The target is a DUF1858 domain-containing protein from Lactobacillales, and the sequence used may be one domain of it.

Target sequence: MIQIKATTSVYDLVQAYPEIREIMVGIGFTKIAEPGMLNSVGRFVDLTKGARLMGIPFSTIQEAFAQAGYEVITDDK

The starting binder is an antibody Fv: VH: EVQLEQSGAELMKPGASVKISCKATGYTITSSFVEWIKQRPGHSLEWIGEIFLLFGELYYNEKVKGKVTFTADASSNTAYMQLSSLTSEDSAVYYCARDKSGIDYWGQGTTLTVSS VL: DIELTQSPATLSVTPGDSVSLSCRASQSEFSVLHWYQQKSHESPRLLIKYANTLESGIPSRFSGSGSGTDFTLSINSVETEDFGVYFCQQEYKSPSTFGGGTKLDIK

Here is the predicted structure of the unmutated complex.
Amino acid sequence: MIQIKATTSVYDLVQAYPEIREIMVGIGFTKIAEPGMLNSVGRFVDLTKGARLMGIPFSTIQEAFAQAGYEVITDDK
Amino acid sequence: EVQLEQSGAELMKPGASVKISCKATGYTITSSFVEWIKQRPGHSLEWIGEIFLLFGELYYNEKVKGKVTFTADASSNTAYMQLSSLTSEDSAVYYCARDKSGIDYWGQGTTLTVSS
Amino acid sequence: DIELTQSPATLSVTPGDSVSLSCRASQSEFSVLHWYQQKSHESPRLLIKYANTLESGIPSRFSGSGSGTDFTLSINSVETEDFGVYFCQQEYKSPSTFGGGTKLDIK
């Protein structure tokens, strides 16, 4: 699985892994995933803050990302 | 340099209302969550709620429903919290704070004293 | 709500000692847990974010560890400037909640 850090901005995640935008839309991250919002709000939020902002259980994000081959981690080293 | 400057101490009577201001310098207040946090003497910190101006959403702790109102003025780069129907239980230090990945900048606090 | 229980309530130490402060969550969470220091008459200061990531500008003698329900803040070789109250915070579930604090006192 590809590991992605919880501290990485949503903007940076989508830049590194473009398919993540579609995963986010599929689980309800529609407003933040819009190109204008992604380039603005997305630079200032990570997945945990985005989940709070959109009212999405973080477990839903973890499950959807894991199914696509991504693991969300908190360990920097 | 990021700084959050809050309005000064308030001495209020029960039943009154008060509005605490929080002016940001060194960044645009719309760029992050603005957190509001209460600390009573000898007690822990209590999360009141948050506002994200760019997203246009307000979030309140259910425990303060009907007590607290958040507003903001983007042109003055200032957030506000109004407390209504004050009681002695509202006596505390109130902080505004910036939250990105954790609360990285805190205002200096506003002391509210509610006494008869 | 996720309840955070900090222990001990007070810890008295001599400068140079190494200490560990505990924060336990009432339910498992994704380590969206932050640690703050509050000195007397000051605002809190962020030390550790996401359980184990040191905030920029914080001395390396501070470290965080743990996951799930059990989290630890460690201070290696306490300095006189470290005395104060330490709080943990979770931001995994709304409402965000704080622990009751651990007071670090000079012996």

Residues are numbered sequentially along each chain, not by an antibody scheme. Binder residues carry the label VH or VL, and those without it belong to the target.

In the starting design, VH covers a largely hydrophobic helical surface. VH S31 rests on F44, VH F33 on K49 and L53, VH F52 on V41 and L53, and VH F55 on K31, M37, L53 and M54. VH E50, VH D99 and VL E91 form salt bridges with the basic pair K49 and R52. Further along, VL F30 lies against A6, F58, V72 and T74, VL V32 touches T48, and VL Y50 sits on A6, T7 and T74 while hydrogen bonding to D46 and T48.

All structures here, and all verdicts on whether a mutation helps, harms or preserves binding, come from computation rather than measurement. Each candidate is built from the best design so far, the incumbent, and compared with it.

## VH S31F

VH S31, in CDR-H1, touches only F44. What happens when this serine becomes phenylalanine?

The candidate ranks better and becomes the incumbent. The new ring reaches S40 and V41 as well as F44, probably burying greasy helical surface that serine is too small to cover.

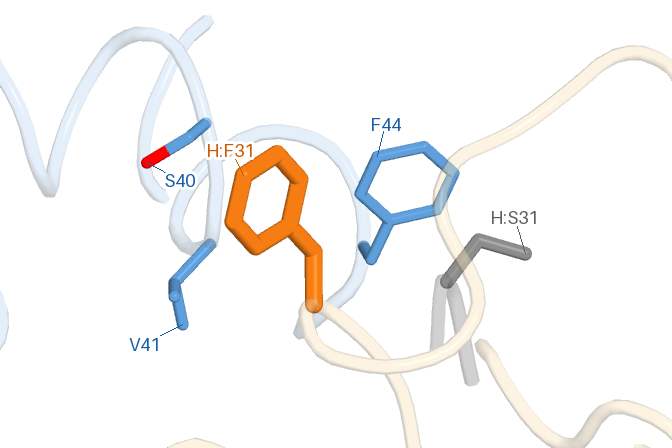
VH S31F beside target S40, V41 and F44, with the old side chain in gray, the new one in orange and target residues in blue. Each close-up shows one of several predicted models, with close polar atoms joined by dashes; the text follows the consensus of the predictions, so the two can differ.

## VH R98I

VH R98, in CDR-H3, also lies against F44. How does isoleucine fare in its place?

Predicted affinity falls, so the arginine stays. Isoleucine makes no lasting contact with the target, and VH S32 and VH K100 lose F44 too. New contacts elsewhere, including a salt bridge from VH E57 to K31, do not compensate. Arginine's length may be what lets it reach the ring.

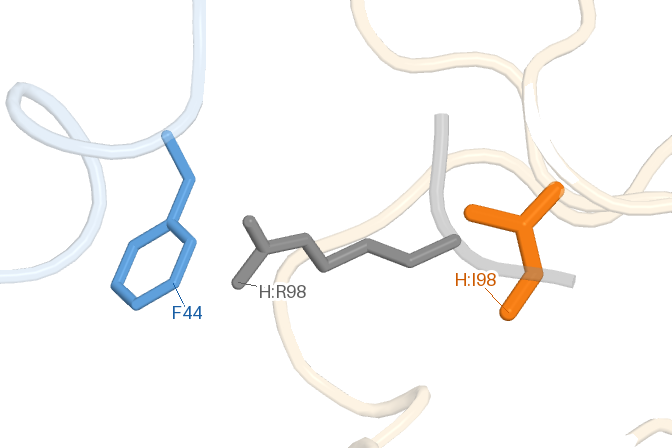
VH R98I with target F44.

## VH S101E

VH S101, in CDR-H3, hydrogen bonds to D46. What does glutamate do here?

The mutation is predicted to be strongly deleterious and is dropped. The complex can no longer be modelled with confidence, so its contacts are unknown. A plausible cause is that a larger, negative side chain replaces a small hydrogen-bond donor right beside an aspartate.

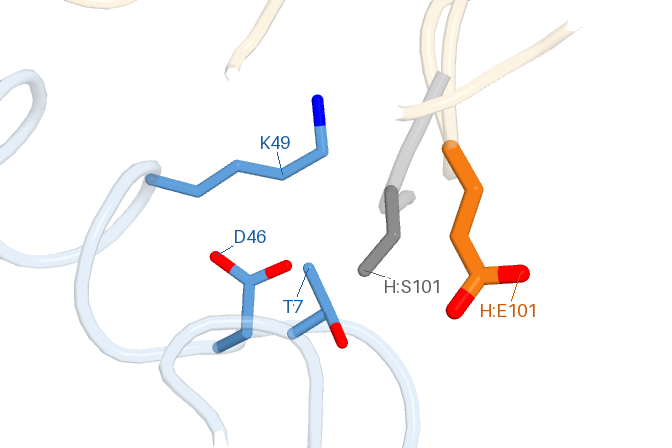
VH S101E with target T7, D46 and K49.

## VH E57D

VH E57, in CDR-H2, leans on L53. How does aspartate, with the same charge and one carbon fewer, compare?

It ranks worse, and the incumbent stands. Aspartate only grazes L53, and VH F55 loses I32. Since the charge is unchanged, glutamate's contribution seems to lie in its reach and the nonpolar part of its side chain.

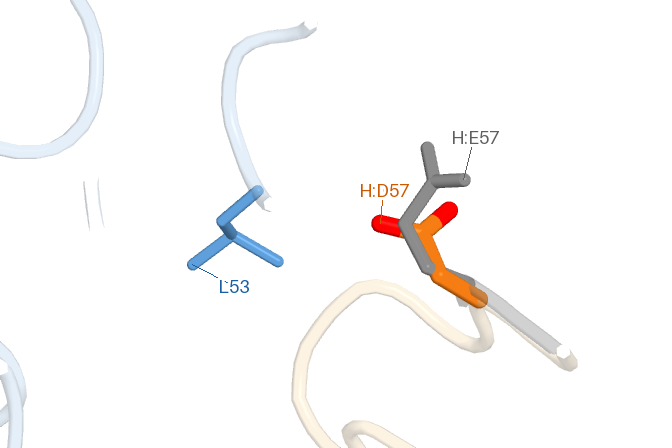
VH E57D with target L53.

## VH F31Q

VH F31 spans S40, V41 and F44. What follows from putting glutamine there?

Predicted affinity drops, and phenylalanine is kept. Glutamine contacts only F44, just as serine did. Both polar residues fall short of the ring, which suggests that this patch favors a broad hydrophobic surface.

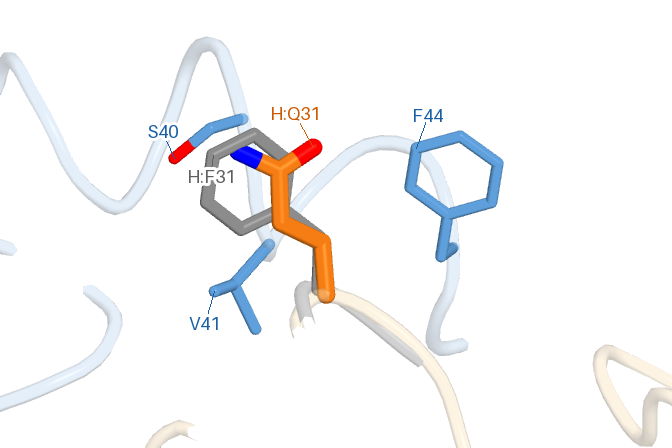
VH F31Q with target S40, V41 and F44.

## VH D99Q

VH D99, in CDR-H3, sits against K49 and forms a salt bridge with it. How does a neutral glutamine do?

This candidate ranks worse and is set aside. Glutamine still touches K49, but the salt bridge is gone, and VH F55 slips off I32. The missing charge is a likely cause, though the extra length may also count.

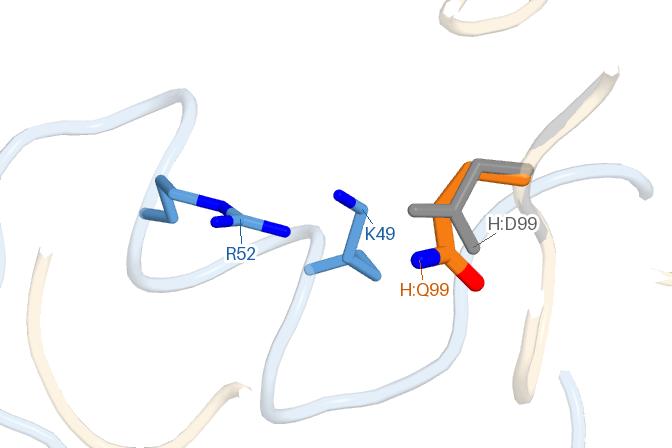
VH D99Q with target K49 and R52.

## VL Y50W

VL Y50, in CDR-L2, packs against A6, T7, D46 and T48 and hydrogen bonds to the last two. What is the effect of tryptophan?

The swap is predicted to be deleterious, so tyrosine remains. The larger ring extends to F58 and T74 and keeps a hydrogen bond to D46, but loses the one to T48. Well-placed polar bonds appear to matter more here than added surface.

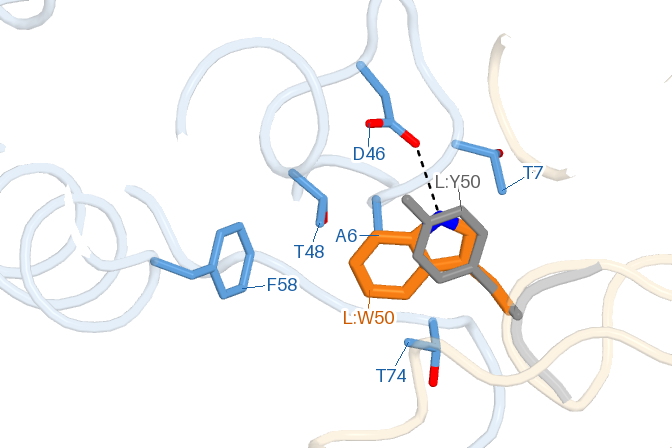
VL Y50W with target A6, T7, D46, T48, F58 and T74.

## VL K49N

VL K49, a framework residue, rests against T7. What happens with asparagine?

The candidate ranks worse and is not carried forward. Asparagine hardly reaches T7, presumably because it is shorter, although the loss of charge could also play a part. Framework positions can belong to the interface too.

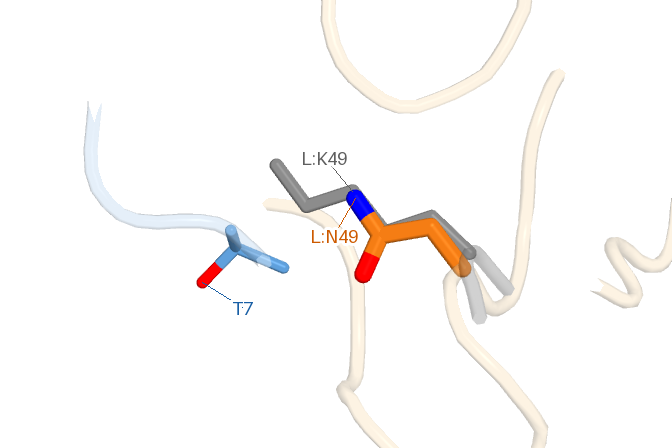
VL K49N with target T7.

## VH D99E

VH D99 pairs with the target's K49. How does glutamate, which is equally negative but longer, perform?

Predicted affinity falls sharply, no reliable pose emerges, and aspartate stays. Charge alone is evidently not enough. Glutamine and glutamate are both longer than aspartate and both do worse, so the site probably needs a carboxylate held close to the backbone.

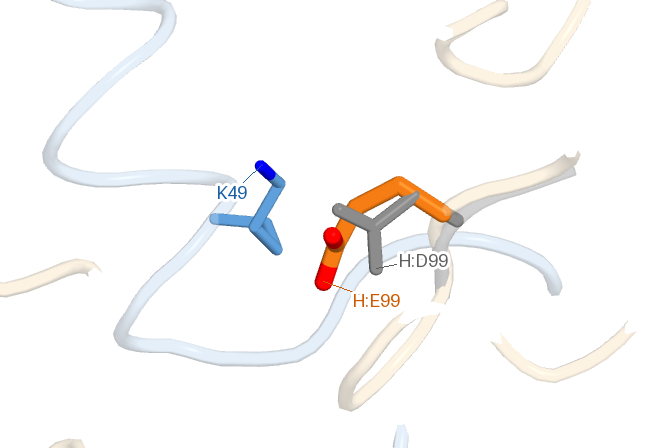
VH D99E with target K49.

## VH E50Y

VH E50, in CDR-H2, forms a salt bridge with R52. What comes of replacing it with tyrosine?

The candidate ranks far better and takes over as the incumbent. Tyrosine packs against R52, and VH E35 now supplies a salt bridge to that arginine. VH F33 gains contact with V45 and R52, while VH F55 loses I32. The likely benefit is that R52 acquires aromatic neighbors, which suit its flat, positive end, and still has an acidic partner.

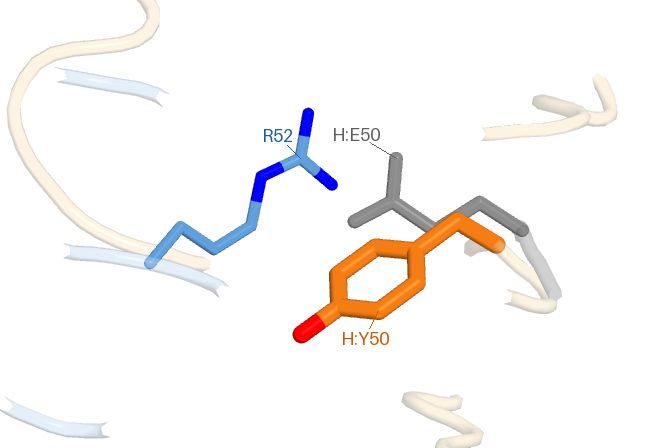
VH E50Y with target R52.

## VH F33N

VH F33, in CDR-H1, now touches V45, K49, R52 and L53. How does asparagine compare?

It is predicted to be deleterious, and the incumbent is unchanged. Asparagine hydrogen bonds to K49 but gives up the ring's packing. Its neighbors rearrange: VH Y50 moves from R52 to L53, VH F52 picks up V45, and VH F31 loses V41. The phenylalanine seems both to cover the target and to hold the surrounding rings in place.

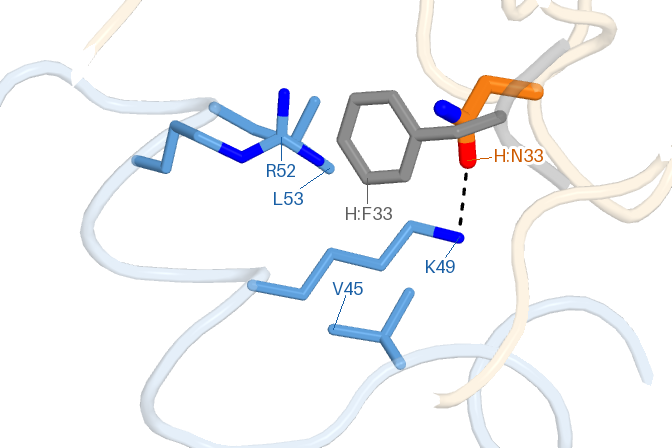
VH F33N with target V45, K49, R52 and L53.

## VL F30V

VL F30, in CDR-L1, lies against A6, F58 and V72. What does the smaller valine do there?

Predicted affinity declines, so phenylalanine is retained. Valine has no stable contact with the target, and VL Y50 loses its packing against T48. Though hydrophobic, valine is probably too short to reach this patch.

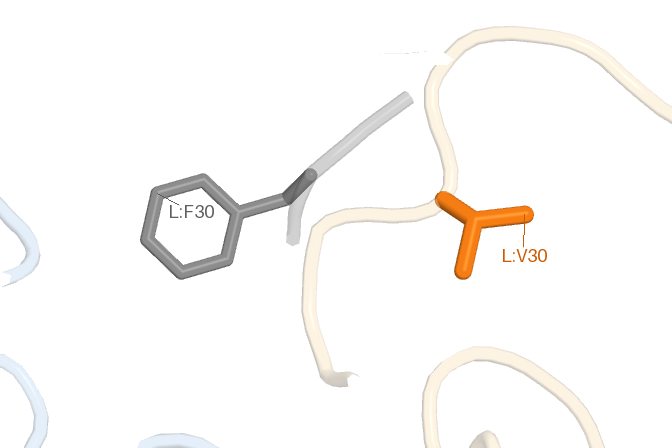
VL F30V, with the old binder laid onto the new pose and no target residue close enough to draw.

## VH Y50F

VH Y50 packs against R52. What happens when its hydroxyl is removed, leaving phenylalanine?

The candidate ranks worse, and tyrosine stays. The ring still lies on R52. Far away, a hydrogen bond from VL N52 to T74 gives way to one from VL T53 to that residue's backbone. The hydroxyl seems to matter, but these contacts do not show why.

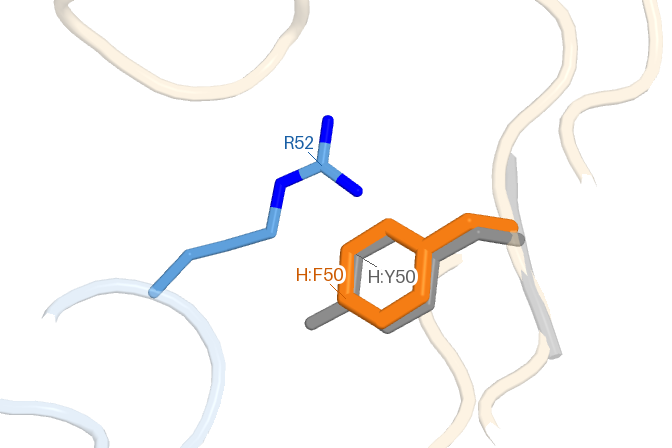
VH Y50F with target R52.

## VL Y92E

VL Y92, in CDR-L3, has no consistent contact with the target. What is the result of changing it to glutamate?

The mutation is predicted to be beneficial and joins the incumbent. Glutamate makes no steady contact either, but VH Y27 now reaches F44 and VL F30 reaches T48. The contacts offer no direct explanation. A small adjustment of the loops, or longer-range attraction to K49 and R52, is possible.

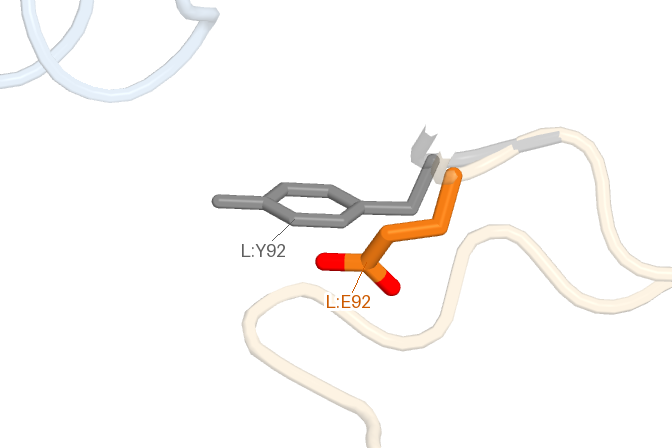
VL Y92E, with no target residue close enough to draw.

## VL F30T

In this incumbent, VL F30 touches A6, T48, F58, V72, I73 and T74. How does threonine fare?

It ranks far worse and is discarded. Threonine has no lasting hold on the target. VL V32 picks up T48 and F58 without making up the loss, and VH F55 loses M54. As with valine, a short branched side chain apparently cannot replace the ring, and threonine's polarity may add to the cost.

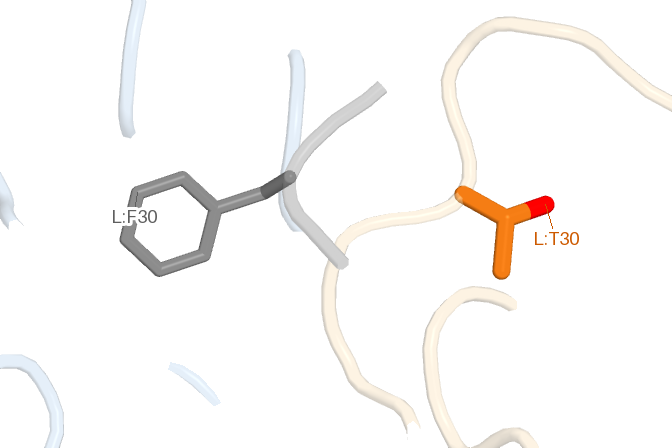
VL F30T, with the old binder laid onto the new pose and no target residue near enough to show.

## VL T53I

VL T53, in CDR-L2, touches T7 and hydrogen bonds to the backbone of T74. What does isoleucine change?

The mutation is predicted to be about neutral, and the incumbent keeps threonine. Isoleucine cannot make the hydrogen bond but packs against T7, T74 and D76, while VL F30 loses I73. The added packing may roughly offset those losses.

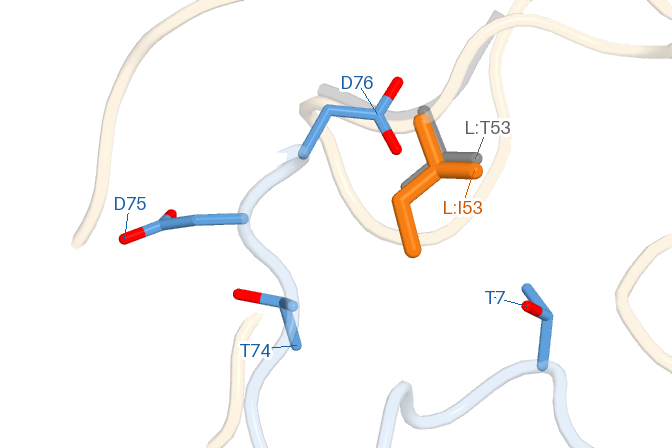
VL T53I with target T7, T74, D75 and D76.

## VH Y50E

VH Y50 still lies on R52. What happens if the original glutamate returns, now with VL Y92E present?

Predicted affinity falls, and tyrosine is kept. Glutamate restores its own salt bridge to R52, but VH E35 and VH F33 lose their contacts with that arginine, and VH K100 loses a backbone hydrogen bond to K49. This supports the idea that tyrosine helps by letting several residues engage R52 together.

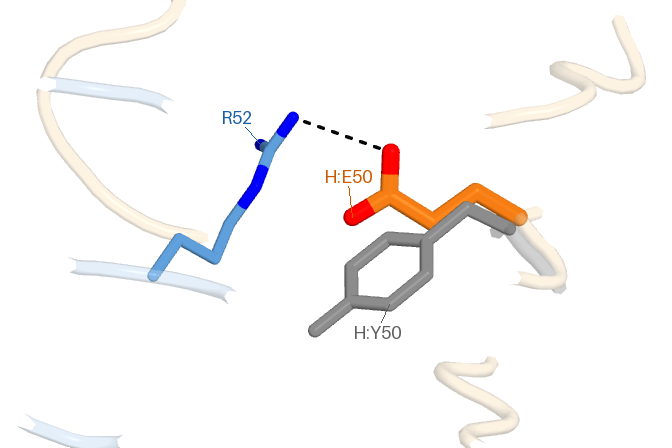
VH Y50E with target R52.

## VH S32K

VH S32, in CDR-H1, sits against F44. How does lysine do in this position?

The candidate ranks worse and is not adopted. Lysine makes no stable contact with the target, and the pose shifts. VH Y27 leaves F44 and VH F31 leaves S40 and V41, while VH L54 moves onto V41 and F44 and VL S31 hydrogen bonds to Q62. A long, charged side chain probably does not fit the crowded space around F44.

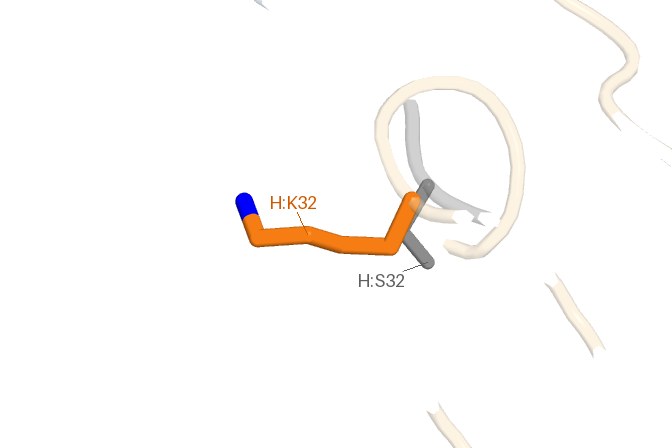
VH S32K, with the old binder laid onto the new pose and no target residue within drawing range.

## The final design

The best design overall carries VH S31F/E50Y and VL Y92E. It ranks far better than the start, and its interface is predicted with confidence.

Final sequences: VH: EVQLEQSGAELMKPGASVKISCKATGYTITFSFVEWIKQRPGHSLEWIGYIFLLFGELYYNEKVKGKVTFTADASSNTAYMQLSSLTSEDSAVYYCARDKSGIDYWGQGTTLTVSS VL: DIELTQSPATLSVTPGDSVSLSCRASQSEFSVLHWYQQKSHESPRLLIKYANTLESGIPSRFSGSGSGTDFTLSINSVETEDFGVYFCQQEEKSPSTFGGGTKLDIK

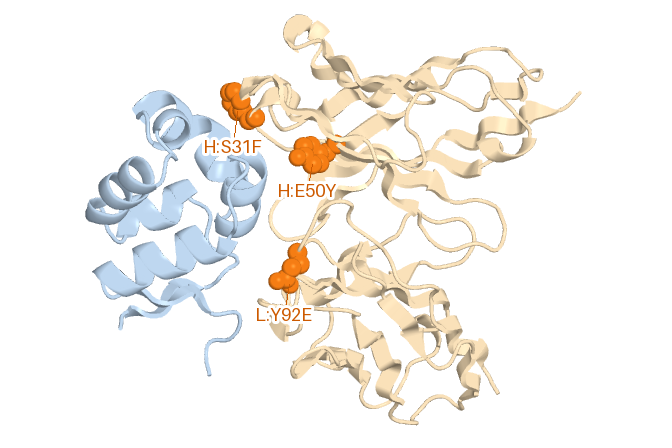
The whole final complex, with the target in pale blue, the binder in pale orange and the side chains that differ from the start as orange spheres.

## What the target wants

The predictions favor large aromatic side chains on the target's hydrophobic patches: VH F31 on S40, V41 and F44, VH F33 beside L53, and VL F30 on the patch around A6, F58 and V72. Every smaller or polar alternative at these positions ranks worse. VH F52 and VH F55 also cover the helical surface, but their role is untested.

Around the basic pair K49 and R52, the predictions favor a mixture of rings and acids. Tyrosine at VH 50 is preferred to glutamate or phenylalanine, with salt bridges supplied by VH E35, VH D99 and VL E91. At VH 99, aspartate outranks both longer replacements. Near D46, the preferred partners are the hydrogen-bonding VH S101 and VL Y50, the latter also bonding to T48.

Reach appears to matter at VH E57, VH R98 and VL K49, where shorter side chains lose contact. VL 53 accepts threonine or isoleucine, and glutamate is favored over tyrosine at VL 92 for reasons that remain unclear. The predictions argue most strongly against an acid at VH 101 beside D46, a longer acid at VH 99, and a small polar residue at VL 30. They also discourage a long, charged side chain at VH 32.